The target, a barstar family protein from Erysipelothrix sp.: MSKFVYVLNGKVMKSKKQTHIYLKERFDFPDYYGHNLDALFDMLTGYNDSTKLNIVLIYTDDLIINQPEYGEQLIITLMEASLANDKIQLKISPQKSKSII

The starting binder, a nanobody: QVKLQQSGGGLVQPGGSLRLSCAASESLSGIYITGWYRQAPGNQRELVATIGSGGSTRYADSVKGRFTISRDNAKNTVYLQMNNLEPGDTAVYYCNLFWISRDTPSQLYWGQGTQVTVSS

Co-folded model of the target and the binder:
């Protein structure tokens, strides 16, 4: 397969700390990961593999309920990374994606 | 389909001000992110400013303190107030809309672009 698909679950991300622990584990980021949105942006925009990285964020309504301000900033960060790096593709759904059923 | 209609822009001297507008053809609800990007000849498109439906903002370092993004929900319009313009701000400015629809996958829309030229 020439693709990696990373499903991110908005229900799990309940605080800034939990969010970055979760993202570090899901993306297998190195130990020097800074656990902030600037660090996330740098990791994603620095991705340069032959295989595209497909990010699917689900339960986005729950993310926003859990973290109204930080959840929105996370979504902005992911969108901006996908615009800055054509190796990053992003899909976002308010709930569980119907195409994943 | 949502259409984004840009207005504003033009030629201005260094130190001047401009206000860009970007009107969406539909009322927006739910989660969305809208903002402004710019591209000068020979360069990659770069972030200028974004604002989320919940009010979160982000600015490029080069424009902080000079530019302000805002939204009028009643008019479905996002604005970029550009103060103290410099020649390095010369570019085509594009607004965009990233709308997370309940019925379809997230969609990204772009405005048509408007030229901003800062020259003495």
């Amino acid at each position: 397969m020439s693709k990696f698909v990373y499903v991110l679950n908005g229900k799990v991300m309940k605080s800034k700390k939990q969010t970055h622990i979760y993202l570090k584990e899901r993306f297998d980021f190195p130990d020097y990961y800074g656990h902030n949105l600037d660090a996330l942006f740098d990791m994603l925009t620095g991705y340069n593999d032959s295989t595209k990285l497909n990010i699917v964020l689900i339960y986005t309504d729950d993310l926003i309920i859990n973290q109204p301000e930080y959840g929105e900033q996370l979504i902005i960060t992911l969108m901006e990374a996908s615009l800055a790096n054509d190796k990053i593709q992003l899909k976002i759904s308010p709930q569980k994606s119907k195409s994943i059923i | 389909q949502v259409k984004l209609q840009q207005s504003g822009g033009g030629l201005v001297q260094p130190g001047g001000s401009l206000r860009l507008s970007c009107a969406a053809s539909e009322s927006l609800s739910g989660i969305y992110i809208t903002g402004w990007y710019r591209q000068a000849p020979g360069n990659q498109r770069e972030l200028v400013a974004t604002i989320g439906s919940g009010g979160s903002t982000r600015y490029a370092d080069s424009v902080k303190g000079r530019f302000t993004i805002s939204r009028d929900n009643a008019k479905n319009t996002v604005y970029l107030q550009m103060n103290n313009l410099e020649p390095g701000d010369t570019a085509v400015y594009y607004c965009n809309l990233f709308w997370i629809s309940r019925d379809t996958p997230s969609q990204l829309y772009w405005g048509q672009g408007t030229q901003v030229t800062v020259s003495s």

The site combines a target helix bearing hydrophobic I75, I76, M79 and L83, flanked by acidic E72 and E80, with a strand running from L90 to S93. The binder's CDR1 and CDR2 loops mainly meet the helix, while CDR3 reaches the strand. Numbering is sequential along each chain, and substitutions always belong to the binder.

Every structure and binding outcome here is computed, not measured. Each round modifies the incumbent, the best design so far.

## Round 1: I100V+P105V

In CDR3, I100 rests against target I92, S93 and P94, while P105 has no steady partner. Does I100V+P105V leave predicted affinity intact?

Prediction: No, it actually increases, and this design becomes the incumbent. V100 keeps the same partners, and V105 reaches target K91 and the target's own I100. That added packing may explain the gain, though neither substitution is tested alone.

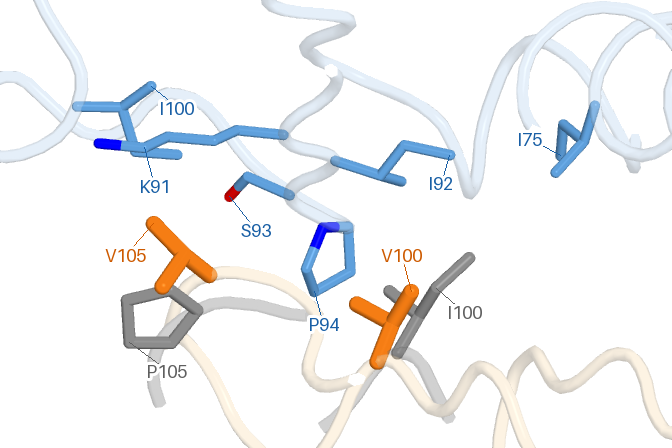
I100V+P105V near target K91, I92, P94 and I100, with old side chains gray, new ones orange and target residues blue. Throughout, dashed lines are the polar contacts of just the one model drawn; the text counts only contacts that most of the models share.

## Round 2: I31L+S106R

CDR1's I31 touches target T60 and I64. CDR3's S106 lies against target I92, hydrogen-bonding to its backbone through both backbone and side chain. Is I31L+S106R enhancing, neutral or detrimental?

Prediction: Strongly detrimental. No reliable pose emerges, so contacts cannot be read. Arginine may be too large for serine's place beside the strand, but I31L could also contribute.

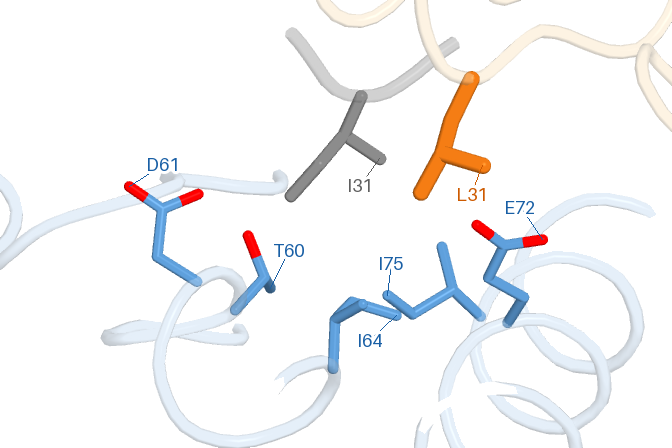
I31L beside target T60, I64, E72 and I75.

## Round 3: S53G+R58V+S106I

In CDR2, the backbone of S53 hydrogen-bonds to target E72, and R58 forms a salt bridge with target E80. S106 holds target I92. Does S53G+R58V+S106I do anything to modelled binding?

Prediction: Yes, it weakens it greatly, leaving no trustworthy pose. Valine cannot form the salt bridge and isoleucine lacks serine's hydroxyl, so both are plausible causes.

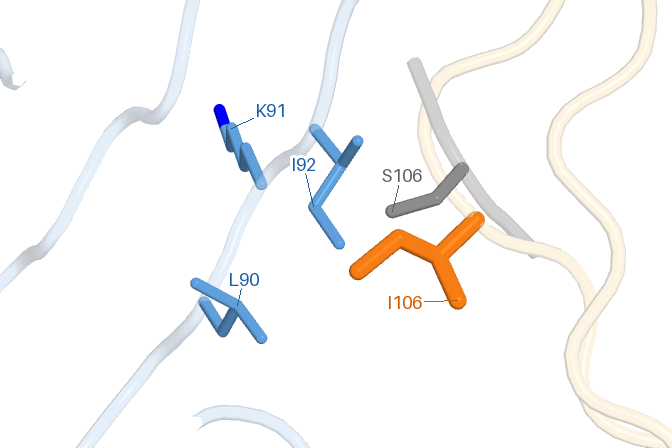
S106I beside target L90, K91 and I92.

## Round 4: G54A+D103E

G54 bonds through its backbone to target E72, while D103 grazes target P94 and Q95. Following G54A+D103E, how does the binder compare with the incumbent?

Prediction: It is expected to bind worse. A54 retains the hydrogen bond, and E103 has no steady contact. These small differences do not explain the decline.

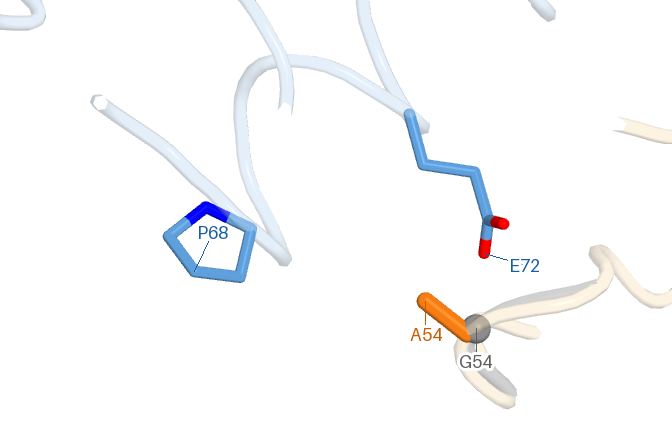
G54A near target P68 and E72.

## Round 5: I33V+S56I+V100I

CDR1's I33 sits on target I75, I76 and M79, S56 hydrogen-bonds to target E72, and V100 covers target I92 through P94. Does I33V+S56I+V100I leave predicted affinity intact?

Prediction: No, it drops. The binder shifts, placing V33 against target I76, M79 and E80, and its I100 against target M79 and I92. I56 finds no steady partner, and S53 also releases target E72. Losing these hydrogen bonds probably outweighs the new helix packing by binder I31.

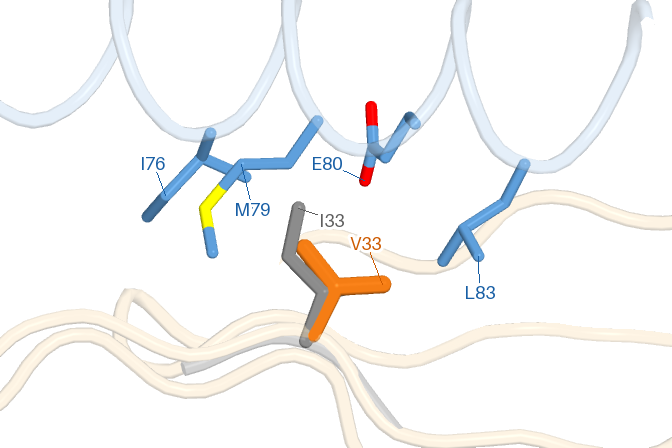
I33V near target I76, M79 and E80, with the old binder laid onto the new pose.

## Round 6: G55N+F98W

G55 offers a backbone hydrogen bond to target E72. CDR3's F98 nestles between helix and strand, against target M79, L90 and I92. Would you classify G55N+F98W as enhancing, neutral or detrimental?

Prediction: Detrimental. N55 loses the bond. W98 gains target S82 and L83 but leaves I92, while framework W110 loses target L83. The larger ring may fit less well, although the lost bond could matter too.

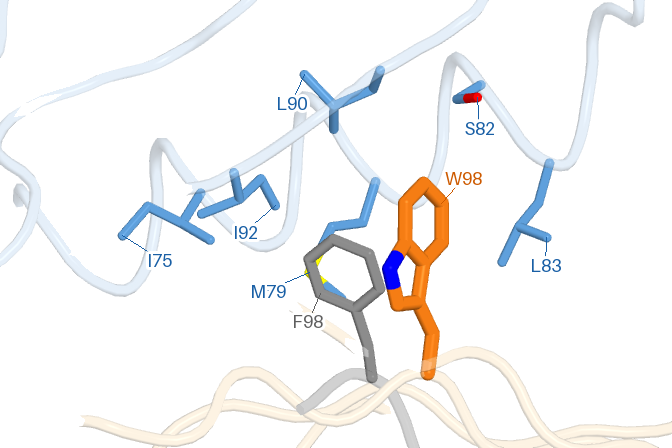
F98W among target M79, S82, L83, L90 and I92.

## Round 7: I33L+S106A

I33 touches target I75, I76 and M79, and S106 bonds to target I92. Does I33L+S106A affect computed binding at all?

Prediction: Yes, it weakens it. In a shifted pose, L33 meets target M79 and E80. A106 still touches target I92, but even the backbone-to-backbone bond is gone. This suggests that serine's hydroxyl helps keep the backbones aligned, though I33L may also drive the shift.

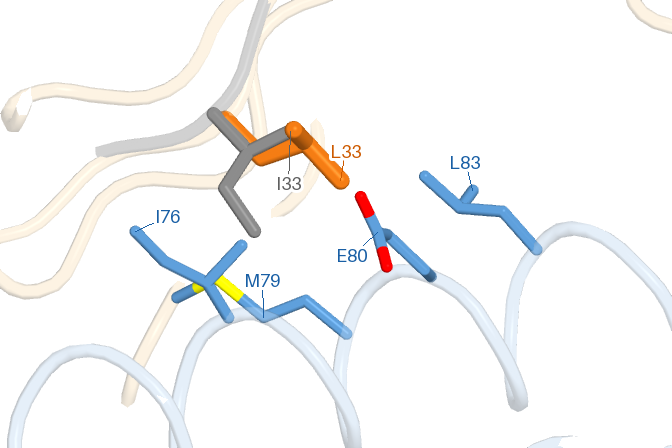
I33L near target I76, M79 and E80, with the old binder superimposed on the new pose.

## Round 8: I33V+F98L

I33 and F98 both press on target M79, the former also on I75 and I76, the latter on L90 and I92. After I33V+F98L, how does the binder compare with the incumbent?

Prediction: Its modelled binding is worse. V33 keeps target I75 and I76, L98 keeps only target I92, and neither reaches M79. Binder I31 and G55 lose contacts too. Shrinking both side chains likely leaves the hydrophobic centre underfilled.

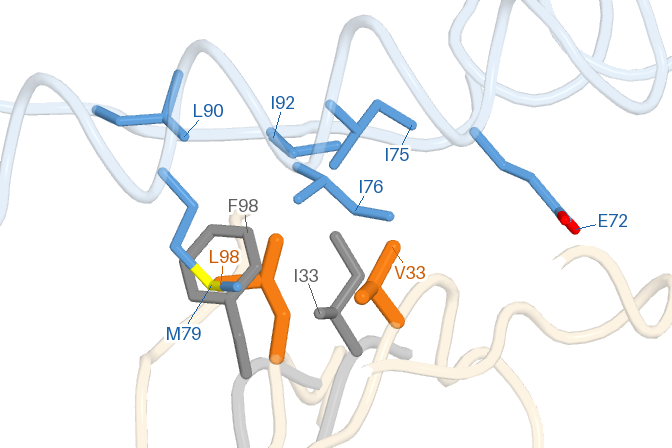
I33V+F98L around target I75, I76, M79, L90 and I92.

## Round 9: F98Y+S106T

F98 spans target M79, L90 and I92, while S106 pairs with the backbone of that same I92. Does predicted affinity survive F98Y+S106T intact?

Prediction: No, it drops sharply. The pose moves, Y98 contacts target M79 and L83, and T106 merely brushes target L90. Both leave I92. Threonine retains a hydroxyl, so its extra methyl, or tyrosine's polar tip in a hydrophobic space, may disrupt the fit against the strand.

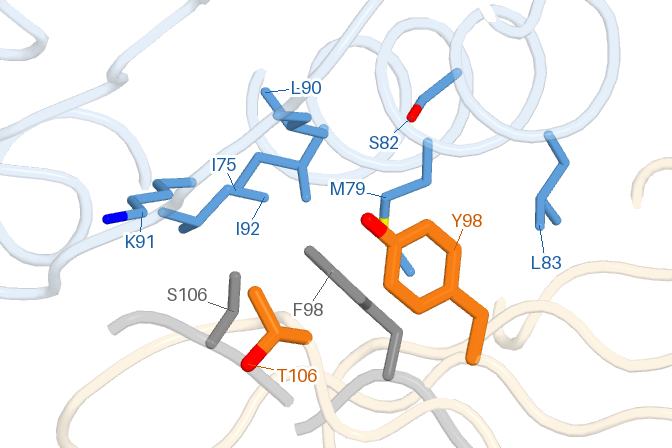
F98Y+S106T beside target M79, L83, L90 and I92.

## Round 10: D103W+T104I

In CDR3, D103 skims target P94 and Q95, and T104 skims target I92 through P94. Is D103W+T104I enhancing, neutral or detrimental?

Prediction: Detrimental. Both new side chains remain at the fringe near target P94. The binder shifts, with I33 trading target I75 and I76 for E80. The added bulk apparently disturbs the pose without finding a surface to cover.

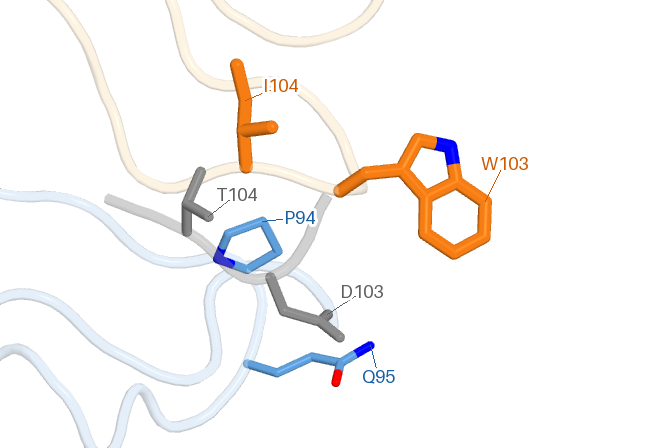
D103W+T104I near target P94 and Q95.

## Round 11: G52N+R102K

CDR2's G52 only grazes target E72, as CDR3's R102 does target P94. Does G52N+R102K do anything to modelled binding?

Prediction: Yes, it strengthens it, and both substitutions carry forward. N52 lies against target I76 and hydrogen-bonds to E80, while K102 stays marginal. The pose shifts, moving binder I31 from target T60 and I64 onto E72, I75 and I76. Asparagine seems the likelier contributor, since its amide can donate a hydrogen bond to the carboxylate, but its effect is not isolated.

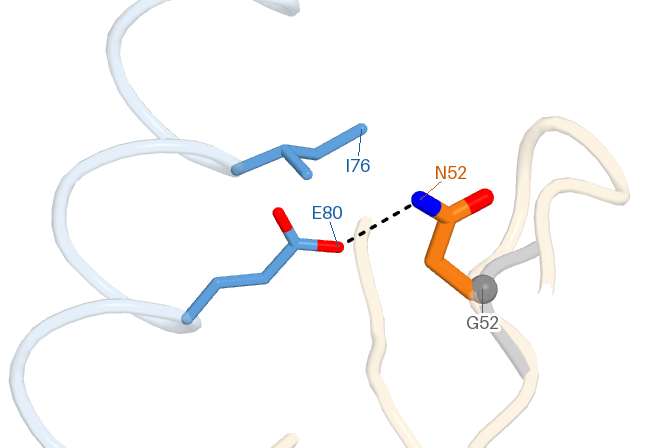
G52N beside target I76 and E80, with the old binder laid onto the new pose.

## Round 12: R58Y+T104F+V105L

R58 now touches target F41 and forms a salt bridge with E80. T104 brushes target I92 and P94, and V105 contacts target I100. Following R58Y+T104F+V105L, how does the binder compare with the incumbent?

Prediction: It is expected to bind worse. F104 gains target T60, D61, I64 and P94, plus a backbone bond with S93, and L105 meets target S93 and P94. Y58, however, has no steady partner. Losing arginine's charge pairing may cost more than all that packing returns.

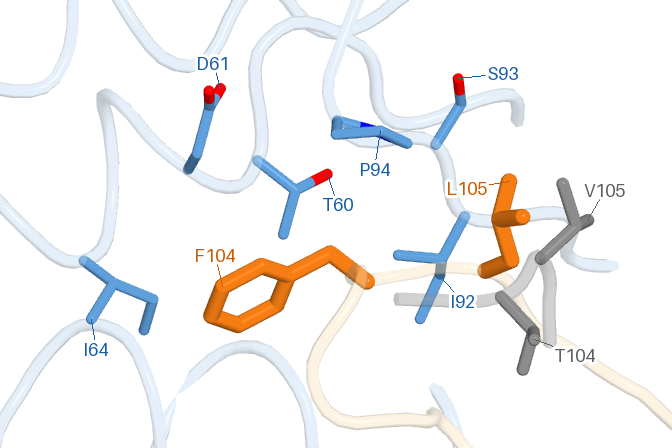
T104F+V105L near target T60, D61, I64, S93 and P94, with the old binder superimposed on the new pose.

## Round 13: S56G+D103G

S56 has no lasting contact in this pose, and D103 sits near target D61, another negative charge. Does S56G+D103G leave predicted affinity intact?

Prediction: Yes, it is about the same, and the incumbent stays. G56 remains unengaged and G103 grazes target P94. Removing the like charge brings no evident benefit, so the repulsion may be weak, or offset by glycine's flexibility.

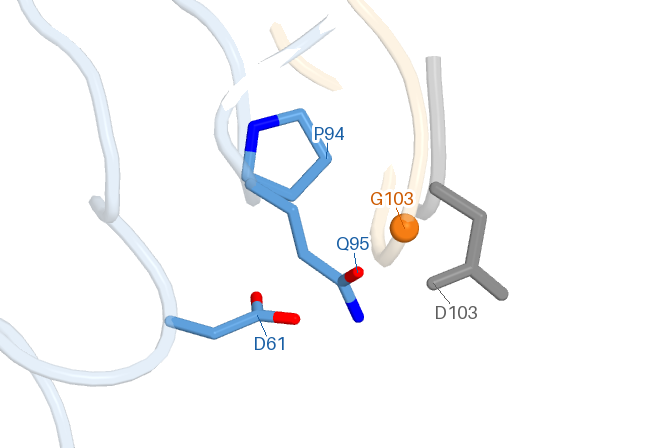
D103G near target D61, P94 and Q95.

## Round 14: I33R+N52L+D103M

I33 rests on target M79, E80 and L83, N52 engages target I76 and E80, and D103 neighbours target D61. Would you call I33R+N52L+D103M enhancing, neutral or detrimental?

Prediction: Severely detrimental. Without a dependable pose, we can only reason from chemistry. Arginine puts a long, charged side chain into a largely hydrophobic patch, and leucine cannot hydrogen-bond to target E80. Either could be responsible.

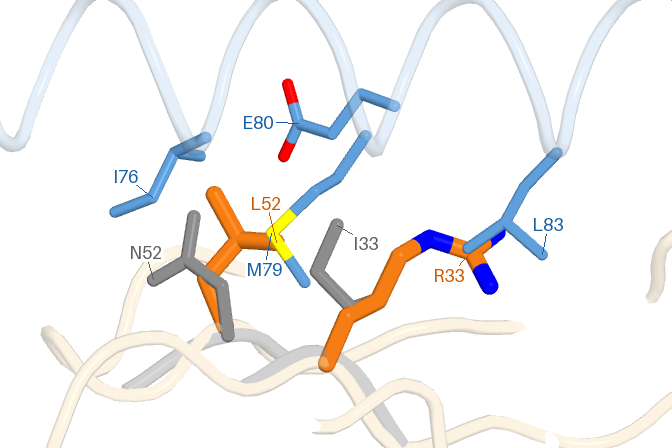
I33R+N52L near target I76, M79, E80 and L83, with the variant laid onto the earlier design's pose.

## Round 15: Y32W+N52R+V105H

CDR1's Y32 skims target M79, N52 touches target I76 and bonds to E80, and V105 leans on target I100. Does Y32W+N52R+V105H change computed binding at all?

Prediction: Yes, it weakens it greatly. Yet R52 keeps target I76 and forms a salt bridge with E80, H105 hydrogen-bonds to target S93, and W32 stays peripheral. These reasonable-looking contacts do not account for so large a loss.

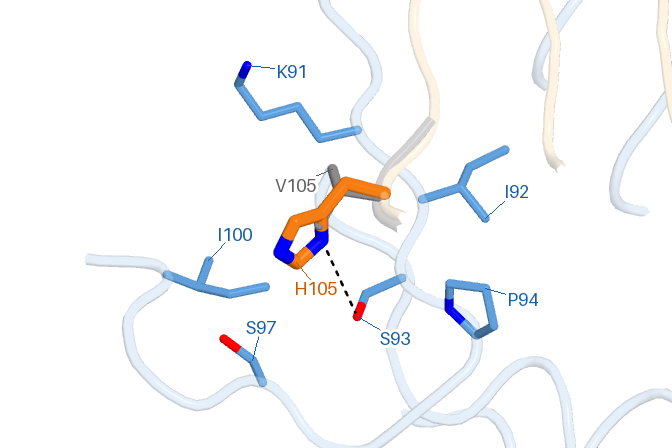
V105H beside target K91, S93, P94 and I100.

## Round 16: I33V+G54L+L108Q

I33 contacts target M79, E80 and L83, G54 now lacks a steady partner, and CDR3's L108 brushes target L83. After I33V+G54L+L108Q, how does the binder compare with the incumbent?

Prediction: It binds better in the model and becomes the incumbent. V33 keeps the same partners, Q108 stays marginal, and L54 settles onto target E72 and I76. Framework Y37 gains a hydrogen bond to the backbone of target L83, and L47 gains packing against target L83 and A84.

Broader coverage of the helix is the likely benefit. I33V and G54A appear in losing designs before the round 11 shift, so what suits these positions probably depends on the pose and the accompanying substitutions.

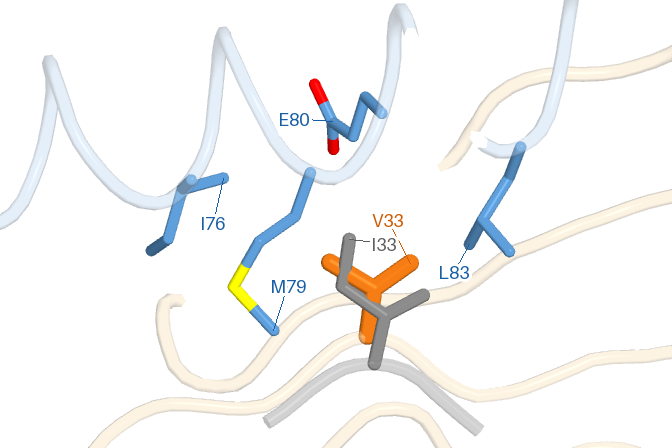
I33V among target I76, M79, E80 and L83.

## Round 17: W99F+S101P

In CDR3, W99 hardly reaches target M79, and S101 makes no steady contact. Does W99F+S101P preserve predicted affinity?

Prediction: Yes, it is essentially intact, and the incumbent is retained. F99 and P101 are as uninvolved as their predecessors, which probably explains the tolerance.

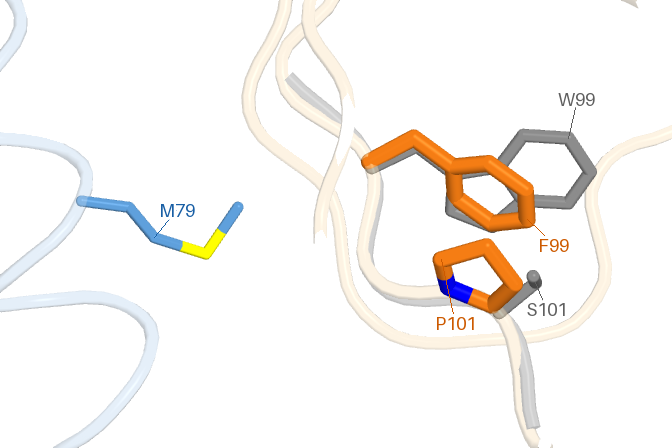
W99F+S101P with target M79.

## Round 18: I31Y+S53Y+W99F

I31 lies against target E72, I75 and I76. S53 grazes target E72 and I76, and W99 grazes target M79. Is I31Y+S53Y+W99F enhancing, neutral or detrimental?

Prediction: Strongly detrimental. Y53 hydrogen-bonds to target E72 and covers E72 and I76, but binder L54 loses both partners and Y31 loses target I76. F99 remains marginal. Since W99F is tolerated in round 17, the likelier cause is the tyrosines crowding out existing helix packing.

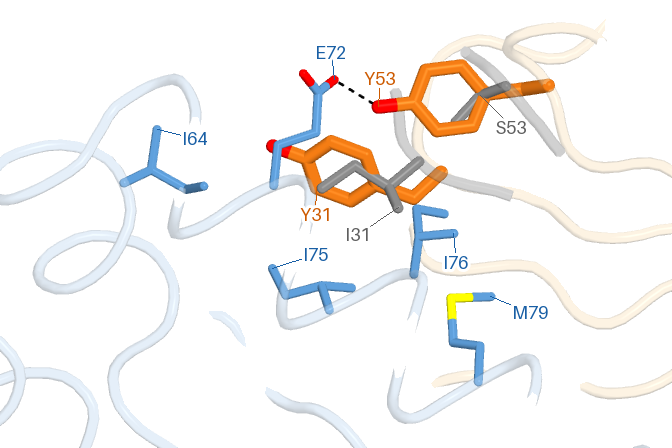
I31Y+S53Y beside target E72, I75 and I76.

## What this target wants

The best design overall comes from round 16: QVKLQQSGGGLVQPGGSLRLSCAASESLSGIYVTGWYRQAPGNQRELVATINSLGSTRYADSVKGRFTISRDNAKNTVYLQMNNLEPGDTAVYYCNLFWVSKDTVSQQYWGQGTQVTVSS

It carries I33V+G52N+G54L+I100V+R102K+P105V+L108Q and is predicted to bind far better than the starting nanobody, with a confidently modelled interface.

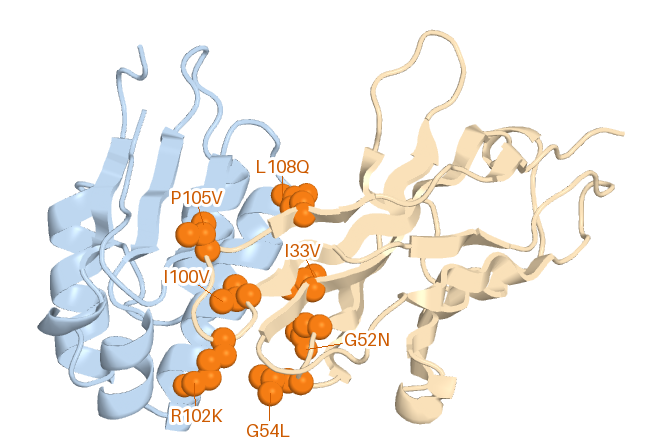
The final complex, with the target pale blue, the binder pale orange and side chains that differ from the start as orange spheres.

Along the target helix, the predictions favor aliphatic binder side chains: I31 and L54 over target E72 and I76, and V33 over target M79 and L83, supported by framework Y37 and L47. They also favor polar partners for target E80, namely an amide at binder position 52 and arginine at 58.

Toward the strand, they favor phenylalanine at 98, bridging target M79 and L90, compact valines at 100 and 105, and serine at 106, whose backbone and hydroxyl both bond to target I92. Every design replacing F98 or S106 fares worse, although substitutions always come in groups, so individual effects remain inferences.

In the later pose, binder positions 56, 99, 101 and 103 appear to tolerate some change. The predictions argue against arginine at 33, 52 or 106, tyrosines together at 31 and 53, shrinking 33 and 98 at once, and trading the salt bridge to target E80 for more packing at the rim.